# Substitutions in a minibinder against an EthD family reductase

The binder covers a loop-rich surface of an EthD family reductase from Rhodocyclales, where exposed hydrophobic side chains lie among backbone groups and charged residues. It is a helical minibinder of 89 residues.

Target sequence: MIKVTVMYPYVFGSRFDSEYYLCRHVPMVKKLLGDDLKRIDVDFGLVVDGCMQPEFSVMGHLHFESVEAFKASFGPHADMIQGDIQNYTDLIPKLQVSEIRALV

Starting binder sequence: MSRRERARRAIRIFRRLARLMRRALKSRSFEAKELQQDVSIEFNRNLQSPEELREMERLFEEARARGLSAAEAFLEALERLIEILERRL

Co-folded model of the target and the binder:
């Protein structure tokens, strides 16, 4: 199992439309990727200790069986998914692909 | 490191960031937009106190209210913040 983490940095004065992201963008991604997307989690960064902004304001975590499954599933829809970003943010997201090794 | 030493270091960093932002504002390329984002990230990493953040927010919103873009408002607010911090040295 692998995780694709899409991270939106905290940037002063930037726009992030959380309603569009949660109610429009994420559902579109789930529909396009279908059963290949095993799980998606969305995190919003918190201010801890009351004084400093989080390094990332929003993170989306998309779970796939493997890197190959991710590439095969996402590739055909990349233009549509990435083209929708401008509808909810002016941020340039950062991306990391990781192996899931923690057991609960 | 003393409070005064941290403040001097932050001011040096903020001056460099203001220069980078000014150069980035001369272009509409994707690379210039990436640089604008990186300047803001580095600014956030070098804030010394909640008071500095609140002052920056106030200065930024004042510039935005005058119709400046987000990047232009950031640069103006940063330059004004540097002046405030220098007076406190």
């Amino acid at each position: 199992m692998i995780k694709v983490t899409v991270m939106y940095p905290y940037v002063f004065g930037s726009r992030f439309d959380s309603e569009y992201y949660l109610c429009r963008h994420v559902p579109m991604v789930k529909k396009l990727l279908g059963d290949d997307l095993k799980r998606i989690d969305v995190d919003f960064g918190l201010v801890v200790d009351g004084c400093m902004q989080p390094e990332f304001s929003v993170m989306g975590h998309l779970h796939f069986e493997s890197v190959e499954a991710f590439k095969a599933s996402f590739g055909p829809h990349a233009d549509m998914i990435q083209g929708d970003i401008q509808n909810y943010t002016d941020l340039i997201p950062k991306l990391q692909v990781s192996e899931i090794r923690a057991l609960v | 490191m003393s409070r005064r030493e941290r403040a001097r270091r932050a001011i040096r960093i903020f001056r460099r960031l203001a220069r980078l932002m000014r150069r980035a504002l001369k272009s509409r390329s994707f690379e210039a937009k990436e640089l604008q984002q990186d300047v803001s990230i580095e600014f956030n990493r070098n804030l010394q106190s909640p008071e500095e953040l609140r002052e920056m927010e106030r200065l930024f919103e004042e510039a935005r209210a005058r119709g400046l873009s987000a990047a232009e408002a950031f640069l103006e607010a940063l330059e004004r913040l540097i002046e405030i911090l220098e007076r406190r040295l």

The target's Pro9, Tyr10, Val11, Phe12 and Gly13 form the middle of the site, flanked by Ile92 and Lys94 on one side and by Met52, Gln53 and Glu55 on the other. The binder's helix 2 runs from Ile92 past Pro9 to Glu55, while helices 3 and 4 gather around Phe12.

All structures and outcomes here come from computation, and none from a binding measurement. Substitutions are always in the binder. Each variant is built on and compared with the reference, the best design up to that point, beginning with the starting sequence.

1. With Asn44Gln/Phe60Tyr, the modelled interface deteriorates. In helix 2, Gln44 still lies against the target's Tyr10 but lacks the hydrogen bond that asparagine makes to its backbone. In helix 3, Tyr60 covers the target's Phe12 and Gly13 as phenylalanine does. The missing bond or the added hydroxyl could be responsible, and the reference stays.

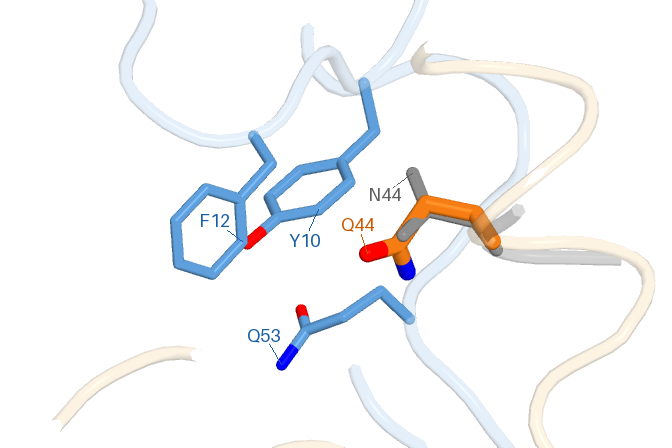
Asn44Gln near the target's Tyr10, Phe12 and Gln53, with the old side chain gray, the new one orange and target residues blue. The close-ups each come from a single predicted structure, whose polar contacts are dashed; the text goes by what most predictions agree on, which may be fewer bonds.

2. Ile41Ser/Leu47Lys decreases predicted affinity and is dropped. Ile41 in helix 2 rests on the target's Pro9, which the small serine only grazes. Leu47, in the following loop, meets the target's Met52, whereas lysine finds no lasting partner. Both substitutions give up nonpolar contact, the likely cost.

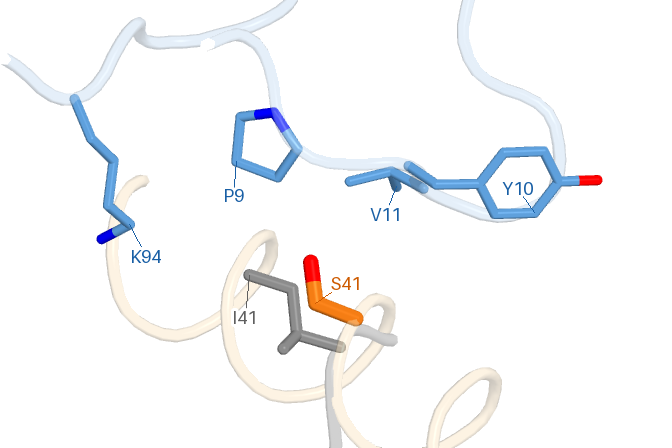
Ile41Ser beside the target's Pro9, Tyr10, Val11 and Lys94.

3. Ile13Phe/Lys33Arg leaves predicted affinity about the same. Position 13, in helix 1, makes no stable target contact with either side chain. In helix 2, Lys33 only brushes the target's Asp90 and Ile92, while arginine hydrogen-bonds to the Asp90 backbone. That bond brings no evident net gain, and neither substitution is kept.

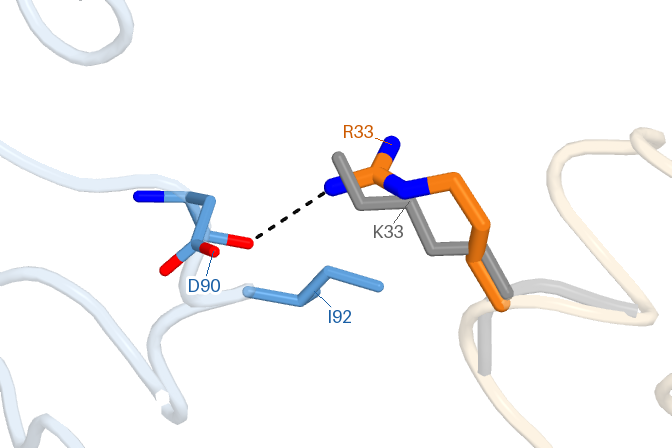
Lys33Arg with the target's Asp90 and Ile92.

4. Asn44Gln/Leu53Phe makes the modelled interaction stronger. In helix 3, the binder's Leu53 touches only the target's Gln53, but phenylalanine also reaches Tyr10 and Phe12. Gln44 again lies on Tyr10 without the backbone bond, and the binder's Lys33 gains a bond to the Asp90 backbone. The wider aromatic contact is a plausible cause, though neither substitution is tested alone. Both enter the new reference.

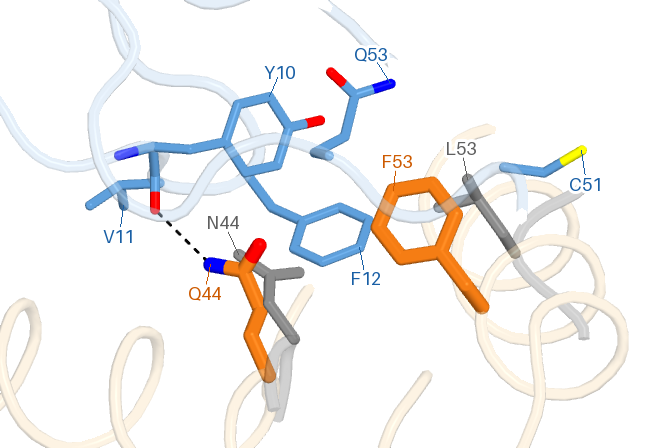
Leu53Phe and Asn44Gln among the target's Tyr10, Val11, Phe12, Cys51 and Gln53.

5. Leu47Gln/Pro50Asp is expected to hurt. Glutamine gives up the contact with the target's Met52. Pro50, early in helix 3, lies on the target's Gly50 and Met52, while aspartate meets Cys51 instead. The binder's Phe53 also leaves Tyr10, and Lys33 loses its contacts. Polar replacements probably suit the methionine poorly, and the pair is discarded.

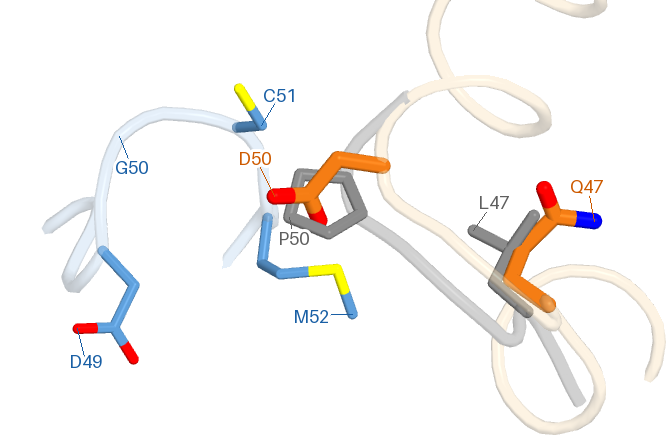
Pro50Asp and Leu47Gln by the target's Asp49, Gly50, Cys51 and Met52.

6. The modelled interaction gets weaker with Phe30Tyr/Arg45Glu, so the reference stands. Both positions are in helix 2. Tyrosine preserves the packing on the target's Ile92, but glutamate replaces the salt bridge to the target's Glu55 with neighboring negative charges. Repulsion is the most obvious explanation, although the hydroxyl may contribute.

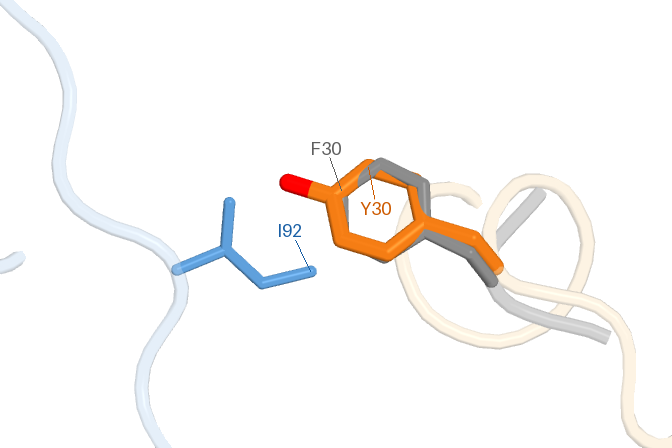
Phe30Tyr against the target's Ile92.

7. Glu57Lys/Phe74Trp greatly increases predicted affinity. In helix 4, Phe74 touches only the target's Phe12, while the larger indole spans Val11 as well. Lys57 in helix 3 lies along Phe12 as glutamate does. The binder's Gln44 gains a hydrogen bond to the Phe12 backbone and Glu61 closes on that residue, although Lys33 loses its contacts and Gln37 leaves Pro9. Fuller enclosure of Val11 and Phe12 may explain the gain, which belongs to the pair. This variant becomes the reference.

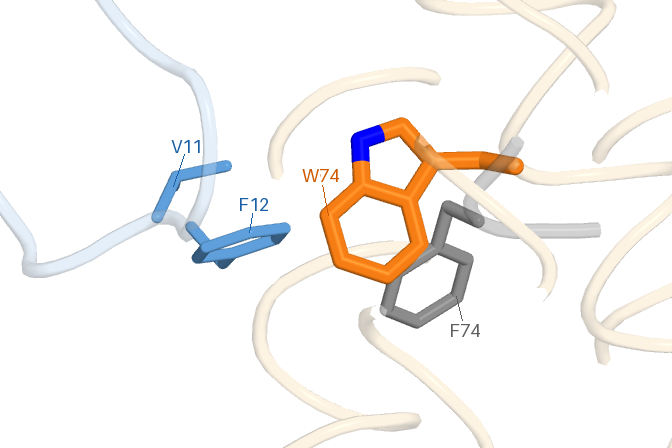
Phe74Trp next to the target's Val11 and Phe12.

8. Under Phe30Ile/Gln44Thr, the modelled interface deteriorates sharply. Isoleucine still meets the target's Ile92. In the reference, Gln44 bonds to the backbone of both Tyr10 and Phe12, whereas threonine only touches the target's Gln53, apparently unable to bridge the loop. The binder's Trp74 also slips off Val11. Neither substitution is retained.

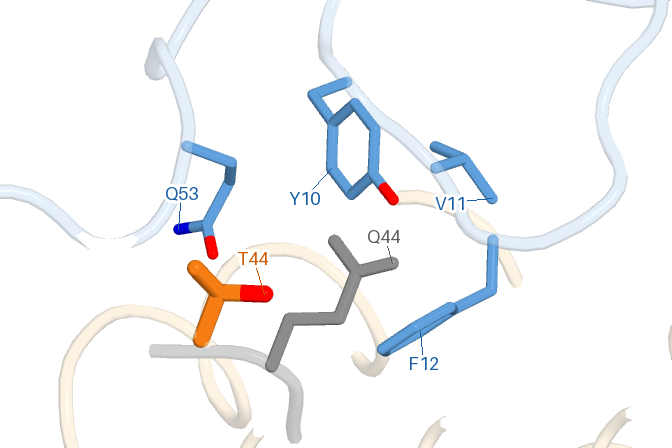
Gln44Thr with the target's Tyr10, Val11, Phe12 and Gln53.

9. Gln37Met/Arg45Tyr is expected to hurt badly and is set aside. In the reference, Gln37 of helix 2 both packs against the target's Ile92 and bonds to its backbone, while Arg45 pairs with Glu55. Methionine has no amide and tyrosine no positive charge, so both anchors may be lost. The variant has no reliable modelled placement, leaving its contacts unknown.

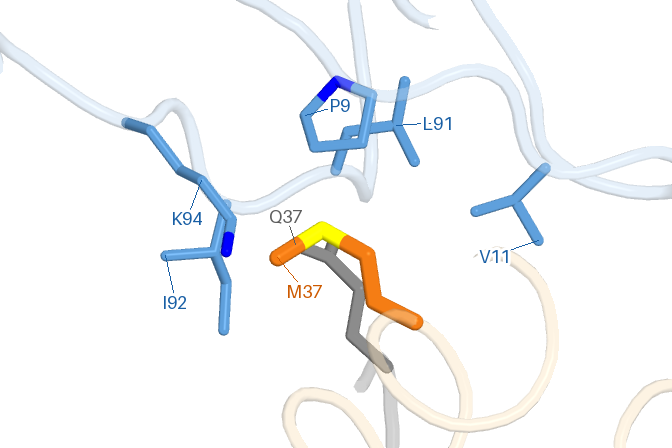
Gln37Met near the target's Pro9, Val11, Leu91, Ile92 and Lys94.

10. Predicted affinity decreases with Ile41Val/Phe60Tyr. Valine, one carbon shorter, only skims the target's Pro9, suggesting that reach matters as well as hydrophobicity. Tyr60 keeps Phe12 and adds Gly13, and the binder's Glu34 gains a salt bridge to Lys94, but Trp74 loses Val11 and Glu61 loses Phe12. The reference is unchanged.

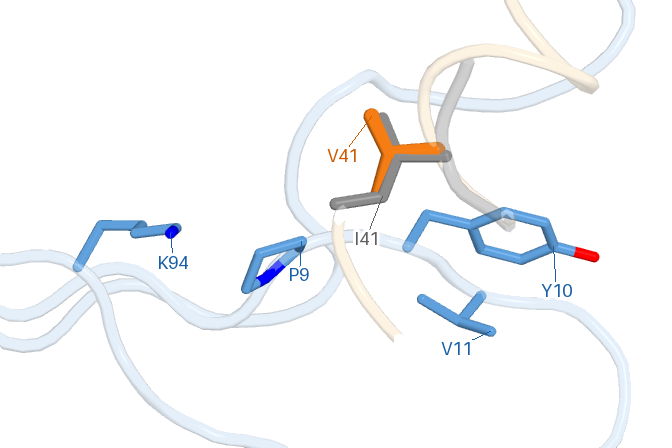
Ile41Val beside the target's Pro9, Tyr10, Val11 and Lys94.

11. Phe30Arg/Ser40Gln weakens the modelled interaction and is not adopted. In helix 2, glutamine rests on the target's Val11, which Ser40 hardly reaches. Arginine, however, abandons the phenylalanine's contact with Ile92, and the binder's Trp74 comes off Val11. The added contact seems a poor exchange for this aromatic packing.

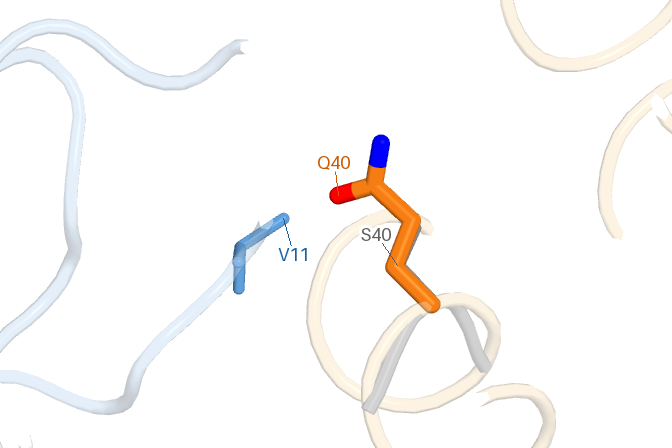
Ser40Gln against the target's Val11.

12. Lys33Tyr/Gln44Ile lowers predicted affinity by a wide margin. Tyrosine, like lysine, makes only glancing contact with the target's Ile92. Isoleucine keeps the packing on Tyr10, but its side chain cannot hydrogen-bond to the backbone of Tyr10 or Phe12. That loss is the likelier cause, and the reference holds.

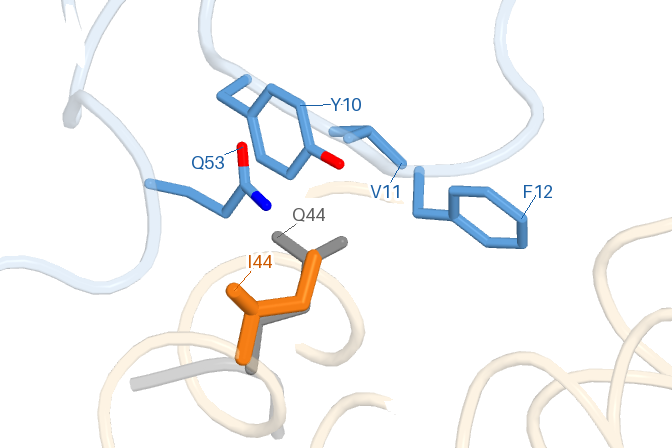
Gln44Ile near the target's Tyr10, Val11, Phe12 and Gln53.

13. With Ser40Phe/Lys57Trp, the modelled interaction becomes much weaker. Phe40 gains packing on the target's Val11, and Trp57 takes over the lysine's contact with Phe12. Meanwhile the binder's Trp74 loses Val11, Glu61 loses Phe12 and Phe53 leaves the target's Gln53. The added rings may crowd a loop that is already enclosed, and neither is kept.

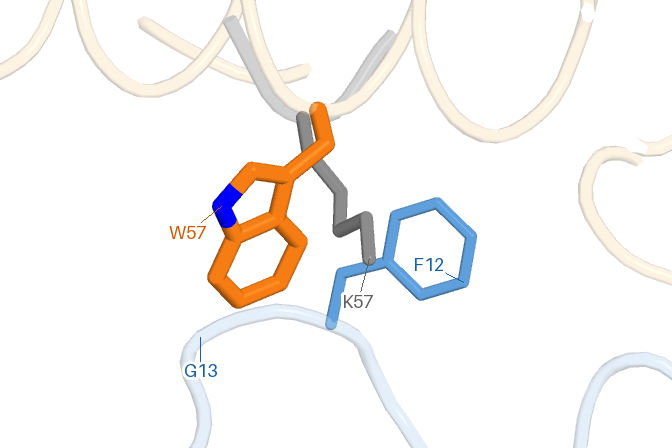
Lys57Trp by the target's Phe12 and Gly13.

14. Phe30Val/Gln37Leu is expected to hurt substantially. Both original residues hold the target's Ile92. Valine offers less surface than phenylalanine, and leucine cannot make the glutamine's backbone bond. These explanations are inferred from chemistry, since the variant cannot be placed on the target with confidence. It goes no further.

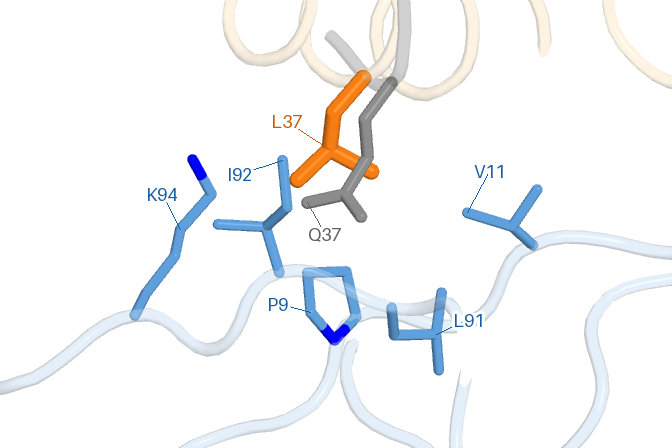
Gln37Leu, with the variant overlaid on the reference pose, near the target's Pro9, Val11, Leu91, Ile92 and Lys94.

15. The modelled interface deteriorates markedly with Arg45Tyr/Lys57Ala. Tyrosine packs against the target's Glu55 and hydrogen-bonds to it, but this neutral contact probably falls short of a salt bridge. Alanine still touches Phe12. Farther away, the binder's Phe30 leaves Ile92 and Asp38 loses its salt bridge to Lys94. The reference keeps its arginine and lysine.

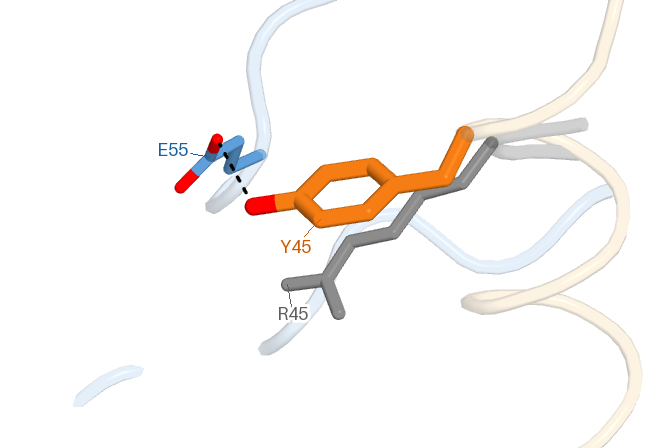
Arg45Tyr facing the target's Glu55.

16. Lys33Glu/Gln44Met brings a large decrease in predicted affinity and is dropped. Position 33 stays at the fringe of the target's Ile92 despite the reversed charge. Methionine is close to glutamine in length and packs on the target's Tyr10 and Gln53, yet the backbone bonds disappear. As with isoleucine, packing seems unable to replace the amide.

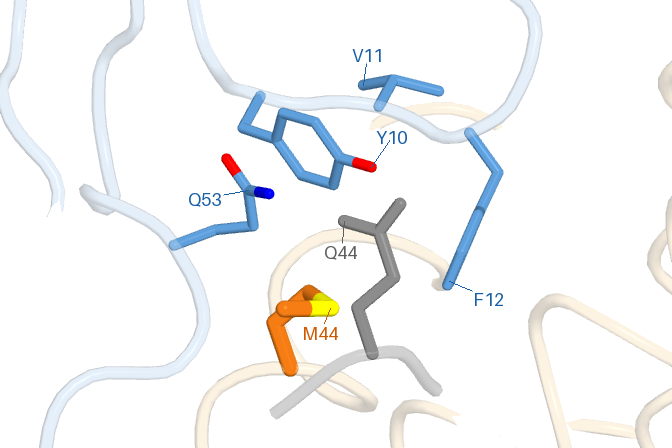
Gln44Met among the target's Tyr10, Val11, Phe12 and Gln53.

17. Phe30Arg/Phe53Tyr makes the modelled interaction far weaker. Arginine only brushes the target's Ile92. Tyr53 hydrogen-bonds to the target's Tyr10 and lies on Phe12 and Gln53, but gives up Met52, as does the binder's Pro50. Trp74 also loses Val11. The lost nonpolar contacts appear to outweigh the new bond, and the reference remains.

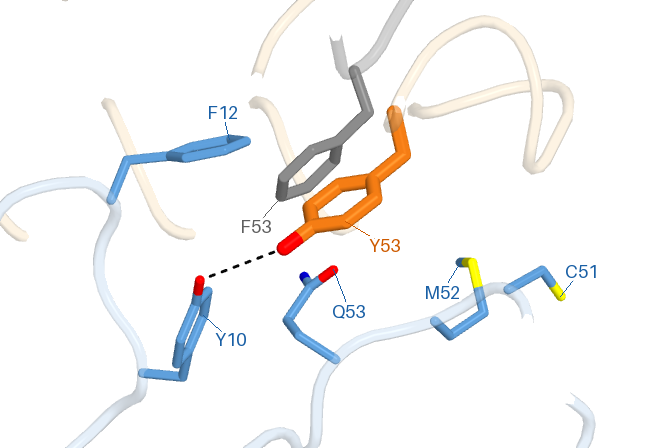
Phe53Tyr with the target's Tyr10, Phe12, Cys51, Met52 and Gln53.

18. For Gln37Asn/Arg45Ser, predicted affinity decreases steeply, and the pair is not kept. Asparagine retains an amide but may be too short to reach the target's Ile92 backbone, while serine cannot form the salt bridge to Glu55. The modelled placement is too uncertain to confirm either explanation.

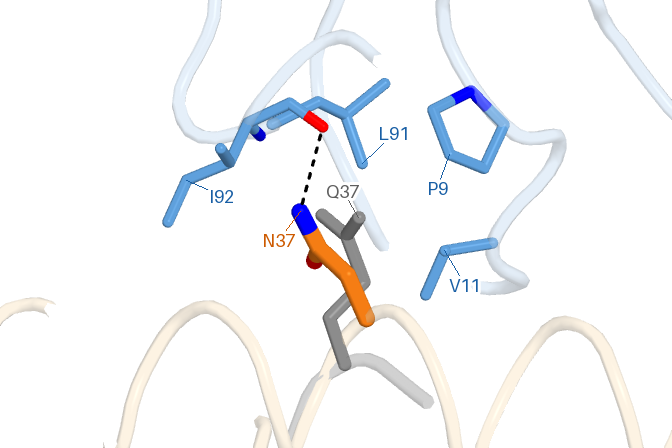
Gln37Asn near the target's Pro9, Val11, Leu91 and Ile92.

The best design overall is variant 7, which carries Asn44Gln/Leu53Phe/Glu57Lys/Phe74Trp. Its interface is modelled with confidence, and its predicted affinity is far above that of the starting design.

Final binder sequence: MSRRERARRAIRIFRRLARLMRRALKSRSFEAKELQQDVSIEFQRNLQSPEEFREMKRLFEEARARGLSAAEAWLEALERLIEILERRL

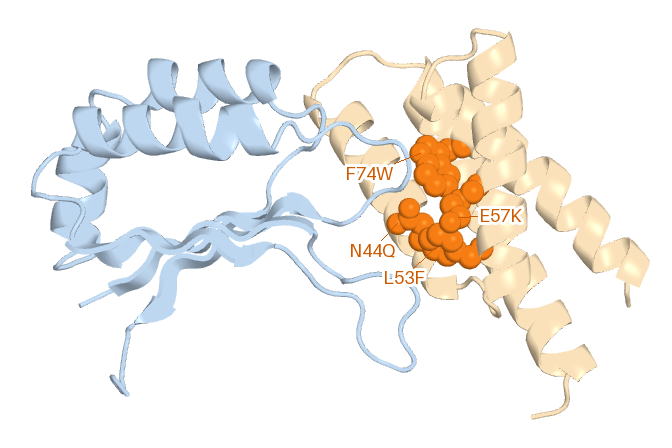
The whole final complex, with the target pale blue, the binder pale orange and side chains that differ from the start as orange spheres.

Because every variant changes a pair of residues, the preferences at single positions remain inferences. At the centre of the site, the predictions favor enclosing the target's Val11 and Phe12 with the binder's Trp74, supported at Phe12 by Lys57, Phe60 and Glu61. They also favor Gln44, whose amide bonds to the backbone of Tyr10 and Phe12 in the final model, and Ile41, which is long enough to cover Pro9.

On one flank, the target's Ile92 is best served in the models by the binder's Phe30 and Gln37, which supply a nonpolar ring and a backbone hydrogen bond. Every variant that replaces Gln37 lacks a reliable placement. On the other flank, Pro50 and Phe53 provide nonpolar cover for the target's Met52, with leucine preferred at nearby position 47. Opposite charges complete the interface, pairing the binder's Arg45 with Glu55 and its Asp38 with Lys94.

The predictions argue against replacing the glutamines with nonpolar or shorter residues, removing the positive charge at 45, shrinking 41, or putting polar side chains at 30, 47 and 50. Extra bulk at 40 and 57 and added hydroxyls at 53 and 60 also appear only in variants with lower predicted affinity.